A methionine on one strand of the target, the ChsH2 C-terminal OB-fold domain-containing protein from bacteria, touched all three binding loops (CDRs) of the starting nanobody.

Target sequence: MDNQKLIEMLPPVTDANRAFWEGTLAGELRLQYGDSGRPRYPESPVDPVTLGEDFTWRAASGRATLWSWIVMHQKYFPAFADEIPYLVAFVQLEEGPYLMTTLVDPPEHLECGMPLEVVFERVGEDRAIPKFKVVPA

Starting nanobody: QVQLVESGGGLVRTGGSLRLSCAASGSISRLSLYKWYRQAPGLQREWIATIIPEDRAIYASSVEGRFTGSRENEETVYLYLNNLEPEDTAVYYCEVDVFLLFVSYWGQGTQVTVSS

Folding the sequences together gives this model.
Amino acid sequence: MDNQKLIEMLPPVTDANRAFWEGTLAGELRLQYGDSGRPRYPESPVDPVTLGEDFTWRAASGRATLWSWIVMHQKYFPAFADEIPYLVAFVQLEEGPYLMTTLVDPPEHLECGMPLEVVFERVGEDRAIPKFKVVPA
Amino acid sequence: QVQLVESGGGLVRTGGSLRLSCAASGSISRLSLYKWYRQAPGLQREWIATIIPEDRAIYASSVEGRFTGSRENEETVYLYLNNLEPEDTAVYYCEVDVFLLFVSYWGQGTQVTVSS
């Protein structure tokens, strides 16, 4: 992954998302919780269930399951332009949310339902990117 | 900045069909998740579909088999609503999340009303 290219693509750190990014440096995948009590990923200015604007942040377990994946052969994501083909994985966090991510050191064969855990890769001085790896048997 | 606009809502009779669209202003990566939600009066907003790259989709059980999501391109997705029932009456919202950028964008919603 081209870290300099990714840094240029990332949103700025704001008061609204600072807790998430601080979490990544602390090895925590933090989820946003509004009045509904349902976790969100990525962050949102309003709770999509209640439309409330008050939030707290909680560390997720870091566990997920592999739902599906795509082997990407196109240069659609600039930070991966020199790593084609690359994996785009769709995973469900233990806490419920689905997200798009990539897998670190994936096994040769993938199956739906494989257990995953979060890993963090440092990008610049102030952020890390949550990615996932298959939990060894 | 990205803004989303839902359209295609309206009034239809039970058993009818509608096509909702979600259009983004500006360029969005092909590596984006479009999600559809709905909110009926007095109820909490409900996730109903996620459209992933390569024109695949995941559906909530309440709409599976009746609703079909598809992607026209990186800026536009559709939700086809078939065999509509009065219980499908709601404001329908779309959301987009972009791969590895940790940001989401939301639309303002489009009203669907299903009469008996």

All structures and changes in binding described here were computed, and none was measured. Each candidate was made from the working design, the best so far, and compared with it. Edits are always in the binder, and numbering is sequential along each chain, following no antibody scheme.

## Candidate 1

R30P edited a CDR1 arginine lying against target Y76, and E54F a CDR2 glutamate against target I70. The pair was predicted to stabilize the complex and entered the working design. Both residues kept their partners, while binder L31 gained target M72. Less polar side chains may have suited these neighbors, though neither edit was tested alone.

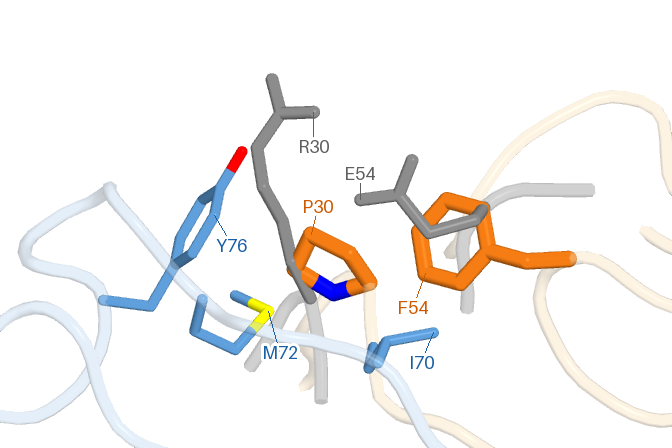
E54F and R30P, with old side chains in gray, new ones in orange, and target I70, M72 and Y76 in blue. Each close-up shows one of several predicted models, with close polar atoms joined by dashes; only those that persist from model to model count as bonds in the text.

## Candidate 2

L31D replaced a leucine touching target I70, M72, F77 and V88, and L33F one touching target F90. F102N removed a CDR3 ring from among target L10, W21, I129 and P130. The set was predicted to be severely damaging. The binder shifted, its D31 only grazing the target and its F33 meeting target M100. Binder N102 hydrogen-bonded to target Y41, which probably could not repay the loss of two hydrophobic side chains.

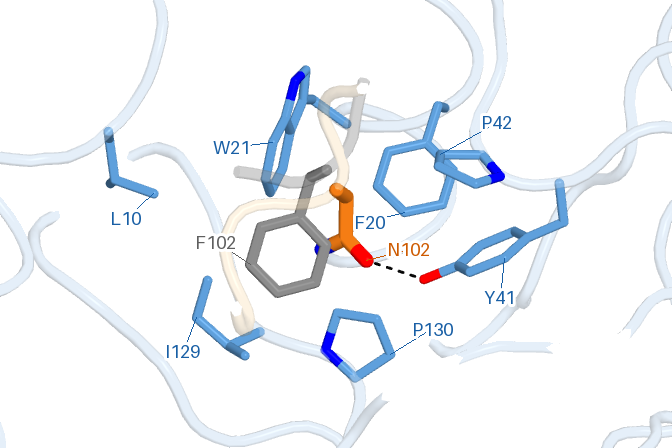
F102N among target L10, F20, W21, Y41 and P130.

## Candidate 3

L31W enlarged the same CDR1 leucine, and F99L shrank a CDR3 residue contacting target F77, F80, V88, M100 and T101. Together they were predicted to destabilize the complex. Binder W31 retained only target I70 and M72, and binder L99 lost target F80. Both replacements were hydrophobic, which suggested that shape also mattered here.

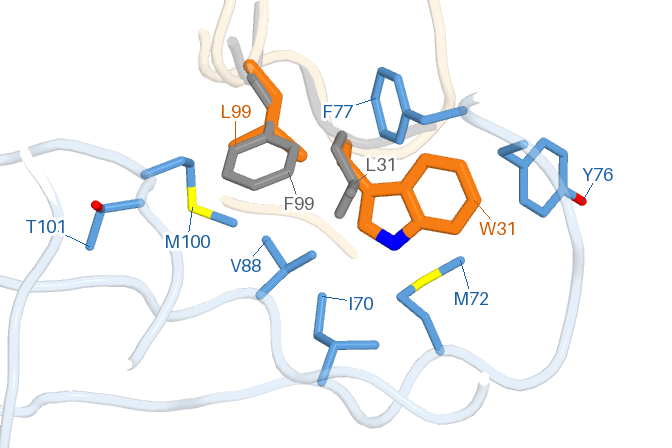
F99L and L31W near target I70, M72, F77, V88 and M100.

## Candidate 4

L33V shortened the leucine on target F90, and D97S replaced an aspartate on target P42. The prediction was a less stable complex. Binder V33 met target M100 instead, and binder S97 left P42, merely brushing target M100. The smaller side chains may have lacked the reach for their former partners.

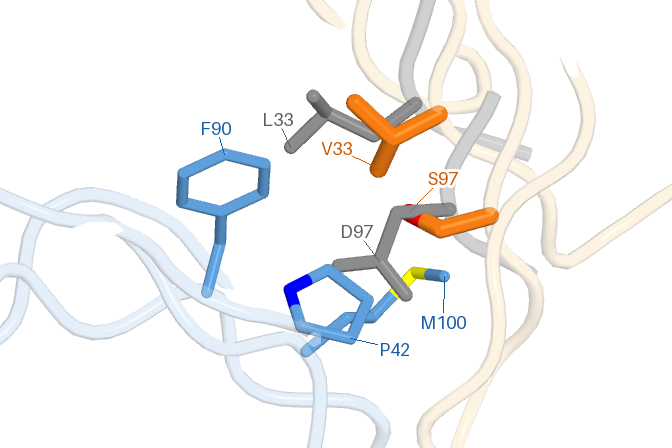
L33V and D97S with target P42, F90 and M100.

## Candidate 5

P30F changed the proline beside target Y76, V98L a valine grazing target M100, and F99W the ring against target F77, F80 and their neighbors. This combination was predicted to be damaging. Binder F30 stayed on target Y76, binder L98 had no lasting contact, and binder W99 kept every partner and added target Y86. The contacts offered no clear explanation.

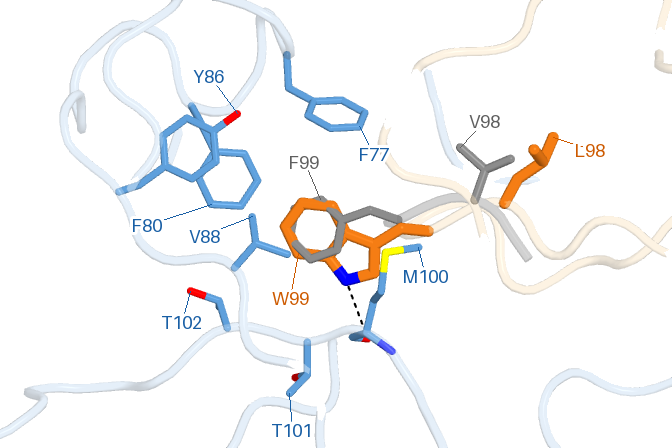
F99W and V98L beside target F77, F80, Y86 and M100.

## Candidate 6

L31P and L33Y replaced the CDR1 leucines on the target's M72 patch and F90, respectively. They were predicted to destabilize the complex. In a shifted pose, binder P31 touched only target V88 and M100, while binder Y33 hydrogen-bonded to the backbone of target Y98. Proline's short reach and constrained backbone may have cost more than that bond supplied.

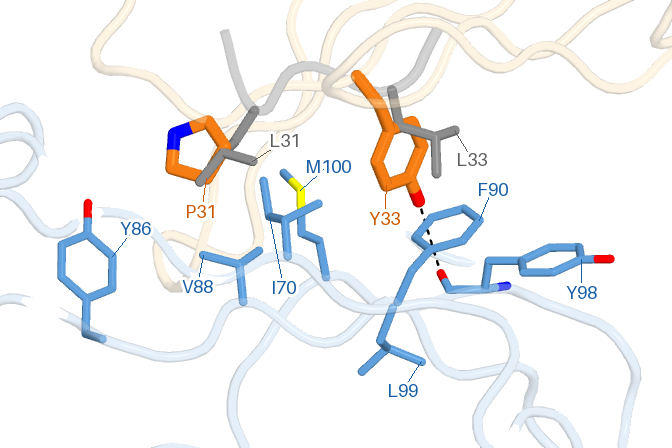
L31P and L33Y with target V88, F90, Y98 and M100.

## Candidate 7

L31E changed the leucine on the target's M72 patch, D97S the aspartate on target P42, and F102I the ring beside target W21. The three were predicted to be damaging. Binder E31 lost target I70, binder S97 again left P42, and binder I102 only skimmed target P11 and V46. A charge amid hydrophobic residues and a vacated aromatic pocket were both plausible causes.

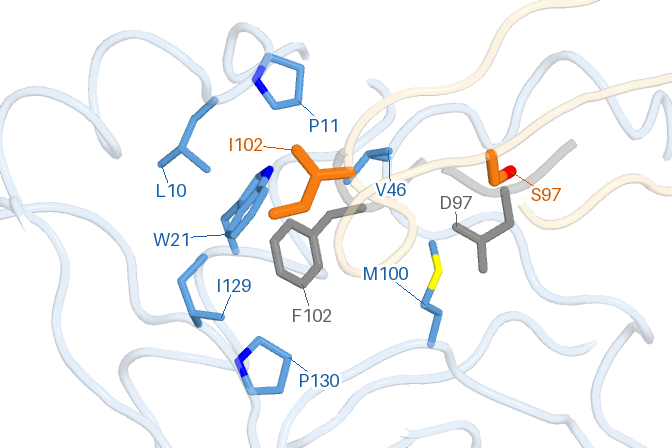
F102I and D97S near target P11, W21, V46 and M100.

## Candidate 8

P30Y replaced the proline on target Y76, L31I the leucine on the target's M72 patch, and P53G a proline just reaching target M100. Destabilization was predicted. Binder Y30 kept its partner, binder I31 traded target I70 and F77 for Y76 and Y86, and binder G53 made no stable contact. Altered branching or a looser CDR2 could have been responsible.

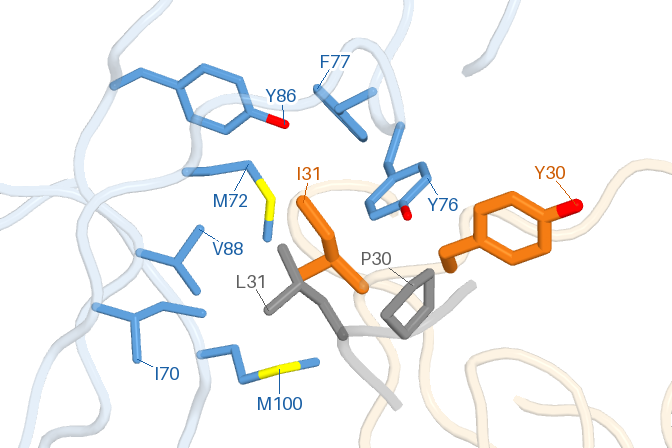
L31I and P30Y against target M72, Y76, Y86 and V88.

## Candidate 9

D55W replaced an aspartate at the fringe of target W67 and S68, and E95D shortened a glutamate salt-bridged to target R40. The edits were predicted to be tolerated, without gain, and were not kept. Binder W55 settled against target S68 and I70, while binder D95 lost the bridge. The effects may have cancelled, or both been small.

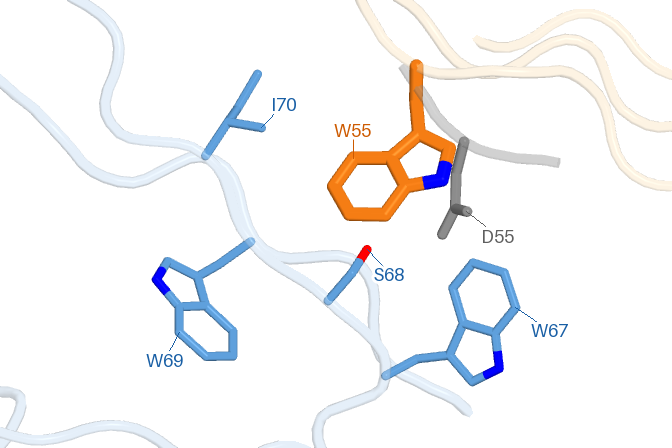
D55W alongside target W67, S68, W69 and I70.

## Candidate 10

P30G removed the ring on target Y76, D97E lengthened the acid on target P42, and S104G replaced a serine hydrogen-bonded to the backbone of target E43. Predicted stability hardly changed, and the working design stood. The binder shifted, both glycines made only glancing contact, and its E97 stayed on target P42. The lost contacts were apparently dispensable or offset by new ones.

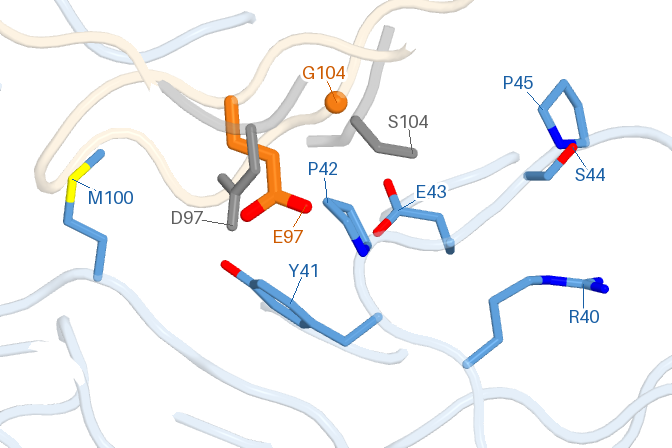
S104G and D97E near target Y41, P42 and E43.

## Candidate 11

S29F, F54D and D97E changed residues touching target F77, I70 and P42, respectively. The set was predicted to be neutral and was not adopted. Binder F29 had no persistent partner, while both acids kept theirs. Position 54 thus seemed not to require an aromatic ring.

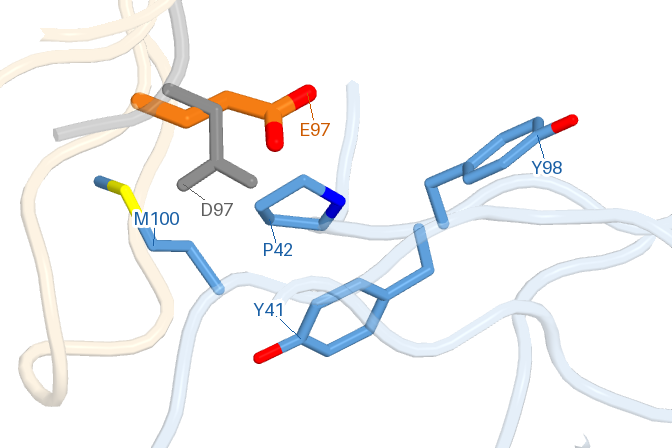
D97E with target Y41, P42, Y98 and M100.

## Candidate 12

P30I replaced the proline on target Y76, and D55E the aspartate skirting target W67 and S68. With the complex predicted to be about as stable as before, the working design remained. Binder I30 held its partner, and binder E55 scarcely reached target S68. Both positions appeared permissive.

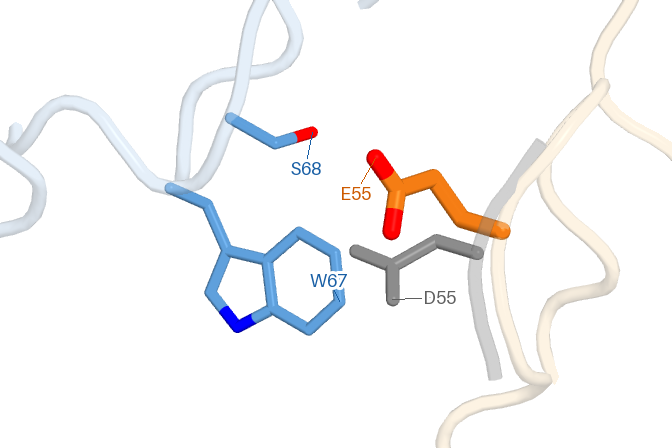
D55E beside target W67 and S68.

## Candidate 13

I52V trimmed a CDR2 isoleucine on target F90, and Y105G removed a CDR3 tyrosine with no regular target contact. The pair was predicted to destabilize the complex greatly. No reliable binding arrangement emerged, so contacts could not explain the result. The tyrosine might have supported the shape of CDR3, but weaker packing at position 52 was also possible.

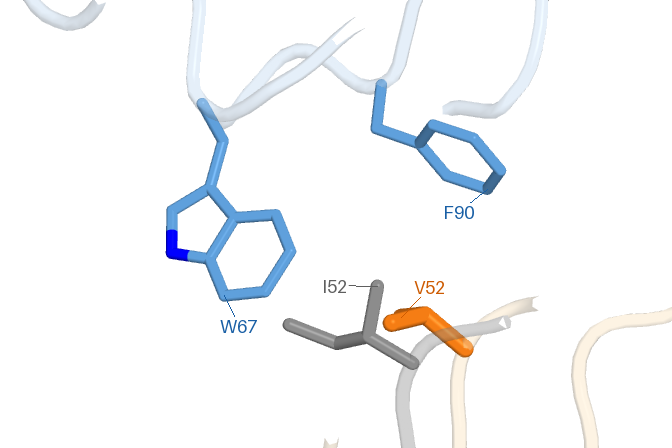
I52V with target W67 and F90.

## Candidate 14

I52L changed the isoleucine on target F90, alongside F54D at target I70 and D97E at target P42. These edits were predicted to be advantageous, and all entered the working design. Binder L52 spanned target W67 and F90, the acids kept their partners, and binder R56 gained a hydrogen bond to target S68. Since the same acids had been neutral alongside S29F, leucine's broader packing was the likeliest cause, though it was not isolated.

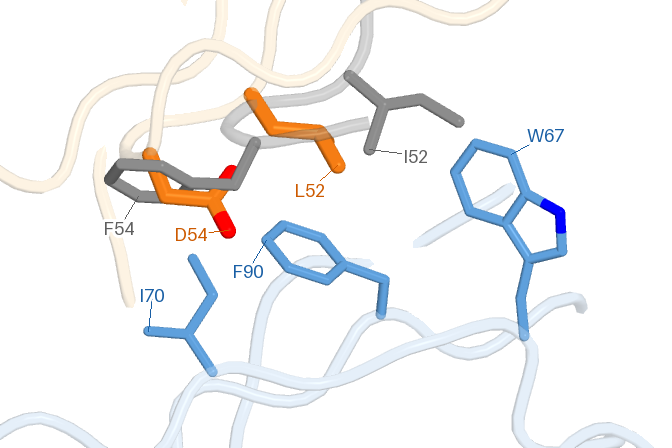
I52L and F54D against target W67, I70 and F90.

## Candidate 15

L31P, F99W and L100D changed three residues sharing target F77, the last also touching target F80 and T101. Severe damage to the complex was predicted. As the binder moved, its P31 lost target Y76, F77 and Y86, its W99 lost target T101 and T102, and its D100 made only faint contacts. Disrupted packing and a carboxylate beside aromatic rings probably both contributed.

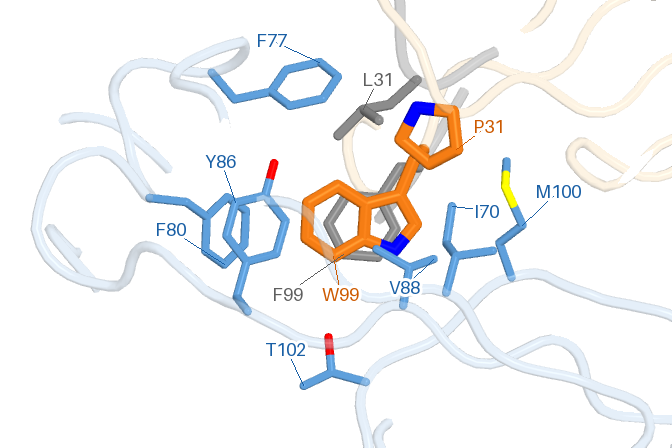
F99W and L31P among target F77, F80, Y86, V88 and M100.

## Candidate 16

L33V shortened the leucine now on target F90 and M100. S104L replaced a serine that touched target P42 and hydrogen-bonded to the backbone of target E43. The pair was predicted to be damaging. Both kept their packing partners, but binder L104 lacked the hydrogen bond. Because losing this serine had been tolerated earlier, the smaller valine or the bulky new leucine seemed a likelier cause.

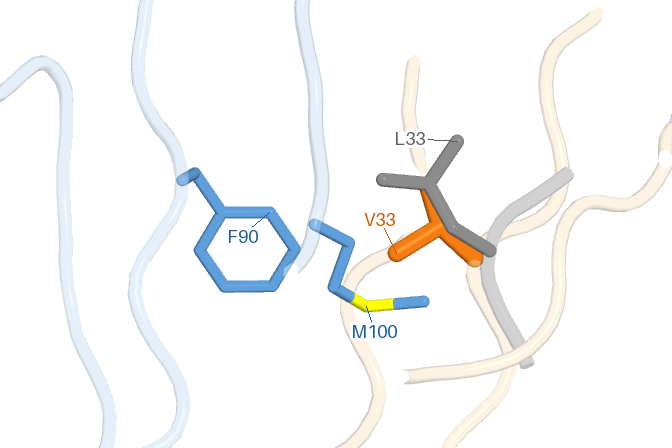
L33V next to target F90 and M100.

## Candidate 17

L33M replaced the leucine on target F90 and M100, and F102Y added a hydroxyl to the ring among target F20, W21, Y41, I129 and P130. The edits were predicted to stabilize the complex and were kept. Binder M33 held both partners. Binder Y102 retained its aromatic neighbors and hydrogen-bonded to target T101 and the backbone of target P130. Tyrosine plausibly added polar bonds while preserving ring packing, although flexible methionine may also have helped.

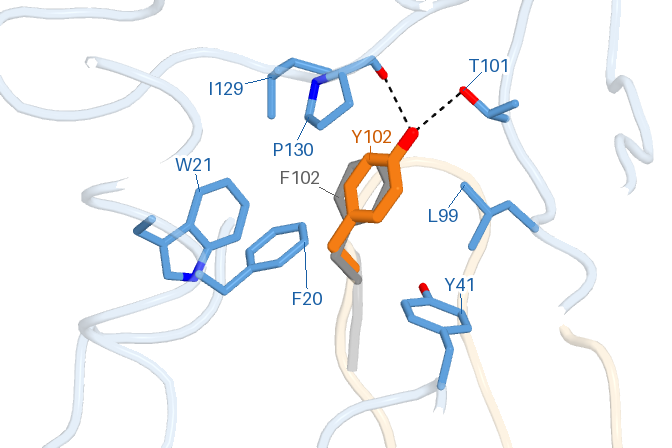
F102Y among target F20, W21, Y41, T101 and P130.

## The resulting design

Candidate 17 was the best overall, carrying R30P, L33M, I52L, E54D, D97E and F102Y. It was predicted to form a far more stable complex than the starting nanobody.

Final sequence: QVQLVESGGGLVRTGGSLRLSCAASGSISPLSMYKWYRQAPGLQREWIATILPDDRAIYASSVEGRFTGSRENEETVYLYLNNLEPEDTAVYYCEVEVFLLYVSYWGQGTQVTVSS

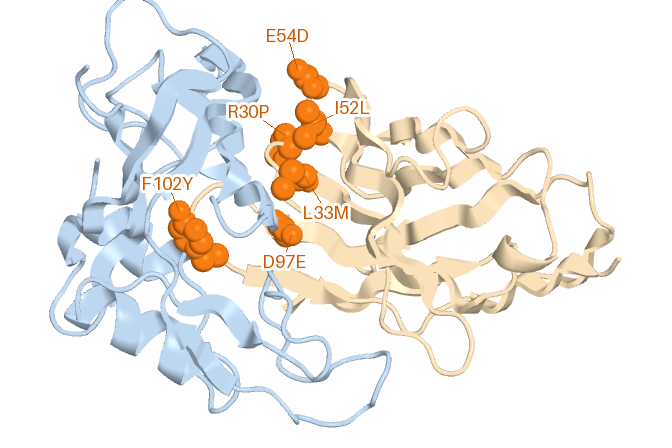
The whole final complex, with the target in pale blue, the binder in pale orange, and side chains that differ from the start as orange spheres.

The predictions favored a closely fitted hydrophobic interface, although every preference was inferred from grouped edits. In the binder's CDR3, they favored F99 and L100 against target F77 and F80, and an aromatic residue at 102 beside target W21, preferably a hydrogen-bonding tyrosine. In the other loops, they favored leucine at 31 against target M72 and V88, methionine or leucine at 33 against target F90 and M100, and leucine at 52 across target W67 and F90. Either acid suited binder position 97, and positions 30, 54 and 55 accepted varied side chains.

The predictions disfavored binders with charge, proline or a different hydrophobic shape at 31, valine or an aromatic ring at 33, serine at 97, a resized residue at 99, aspartate at 100, or no ring at 102. They also argued against trimming binder positions 52 and 105 together.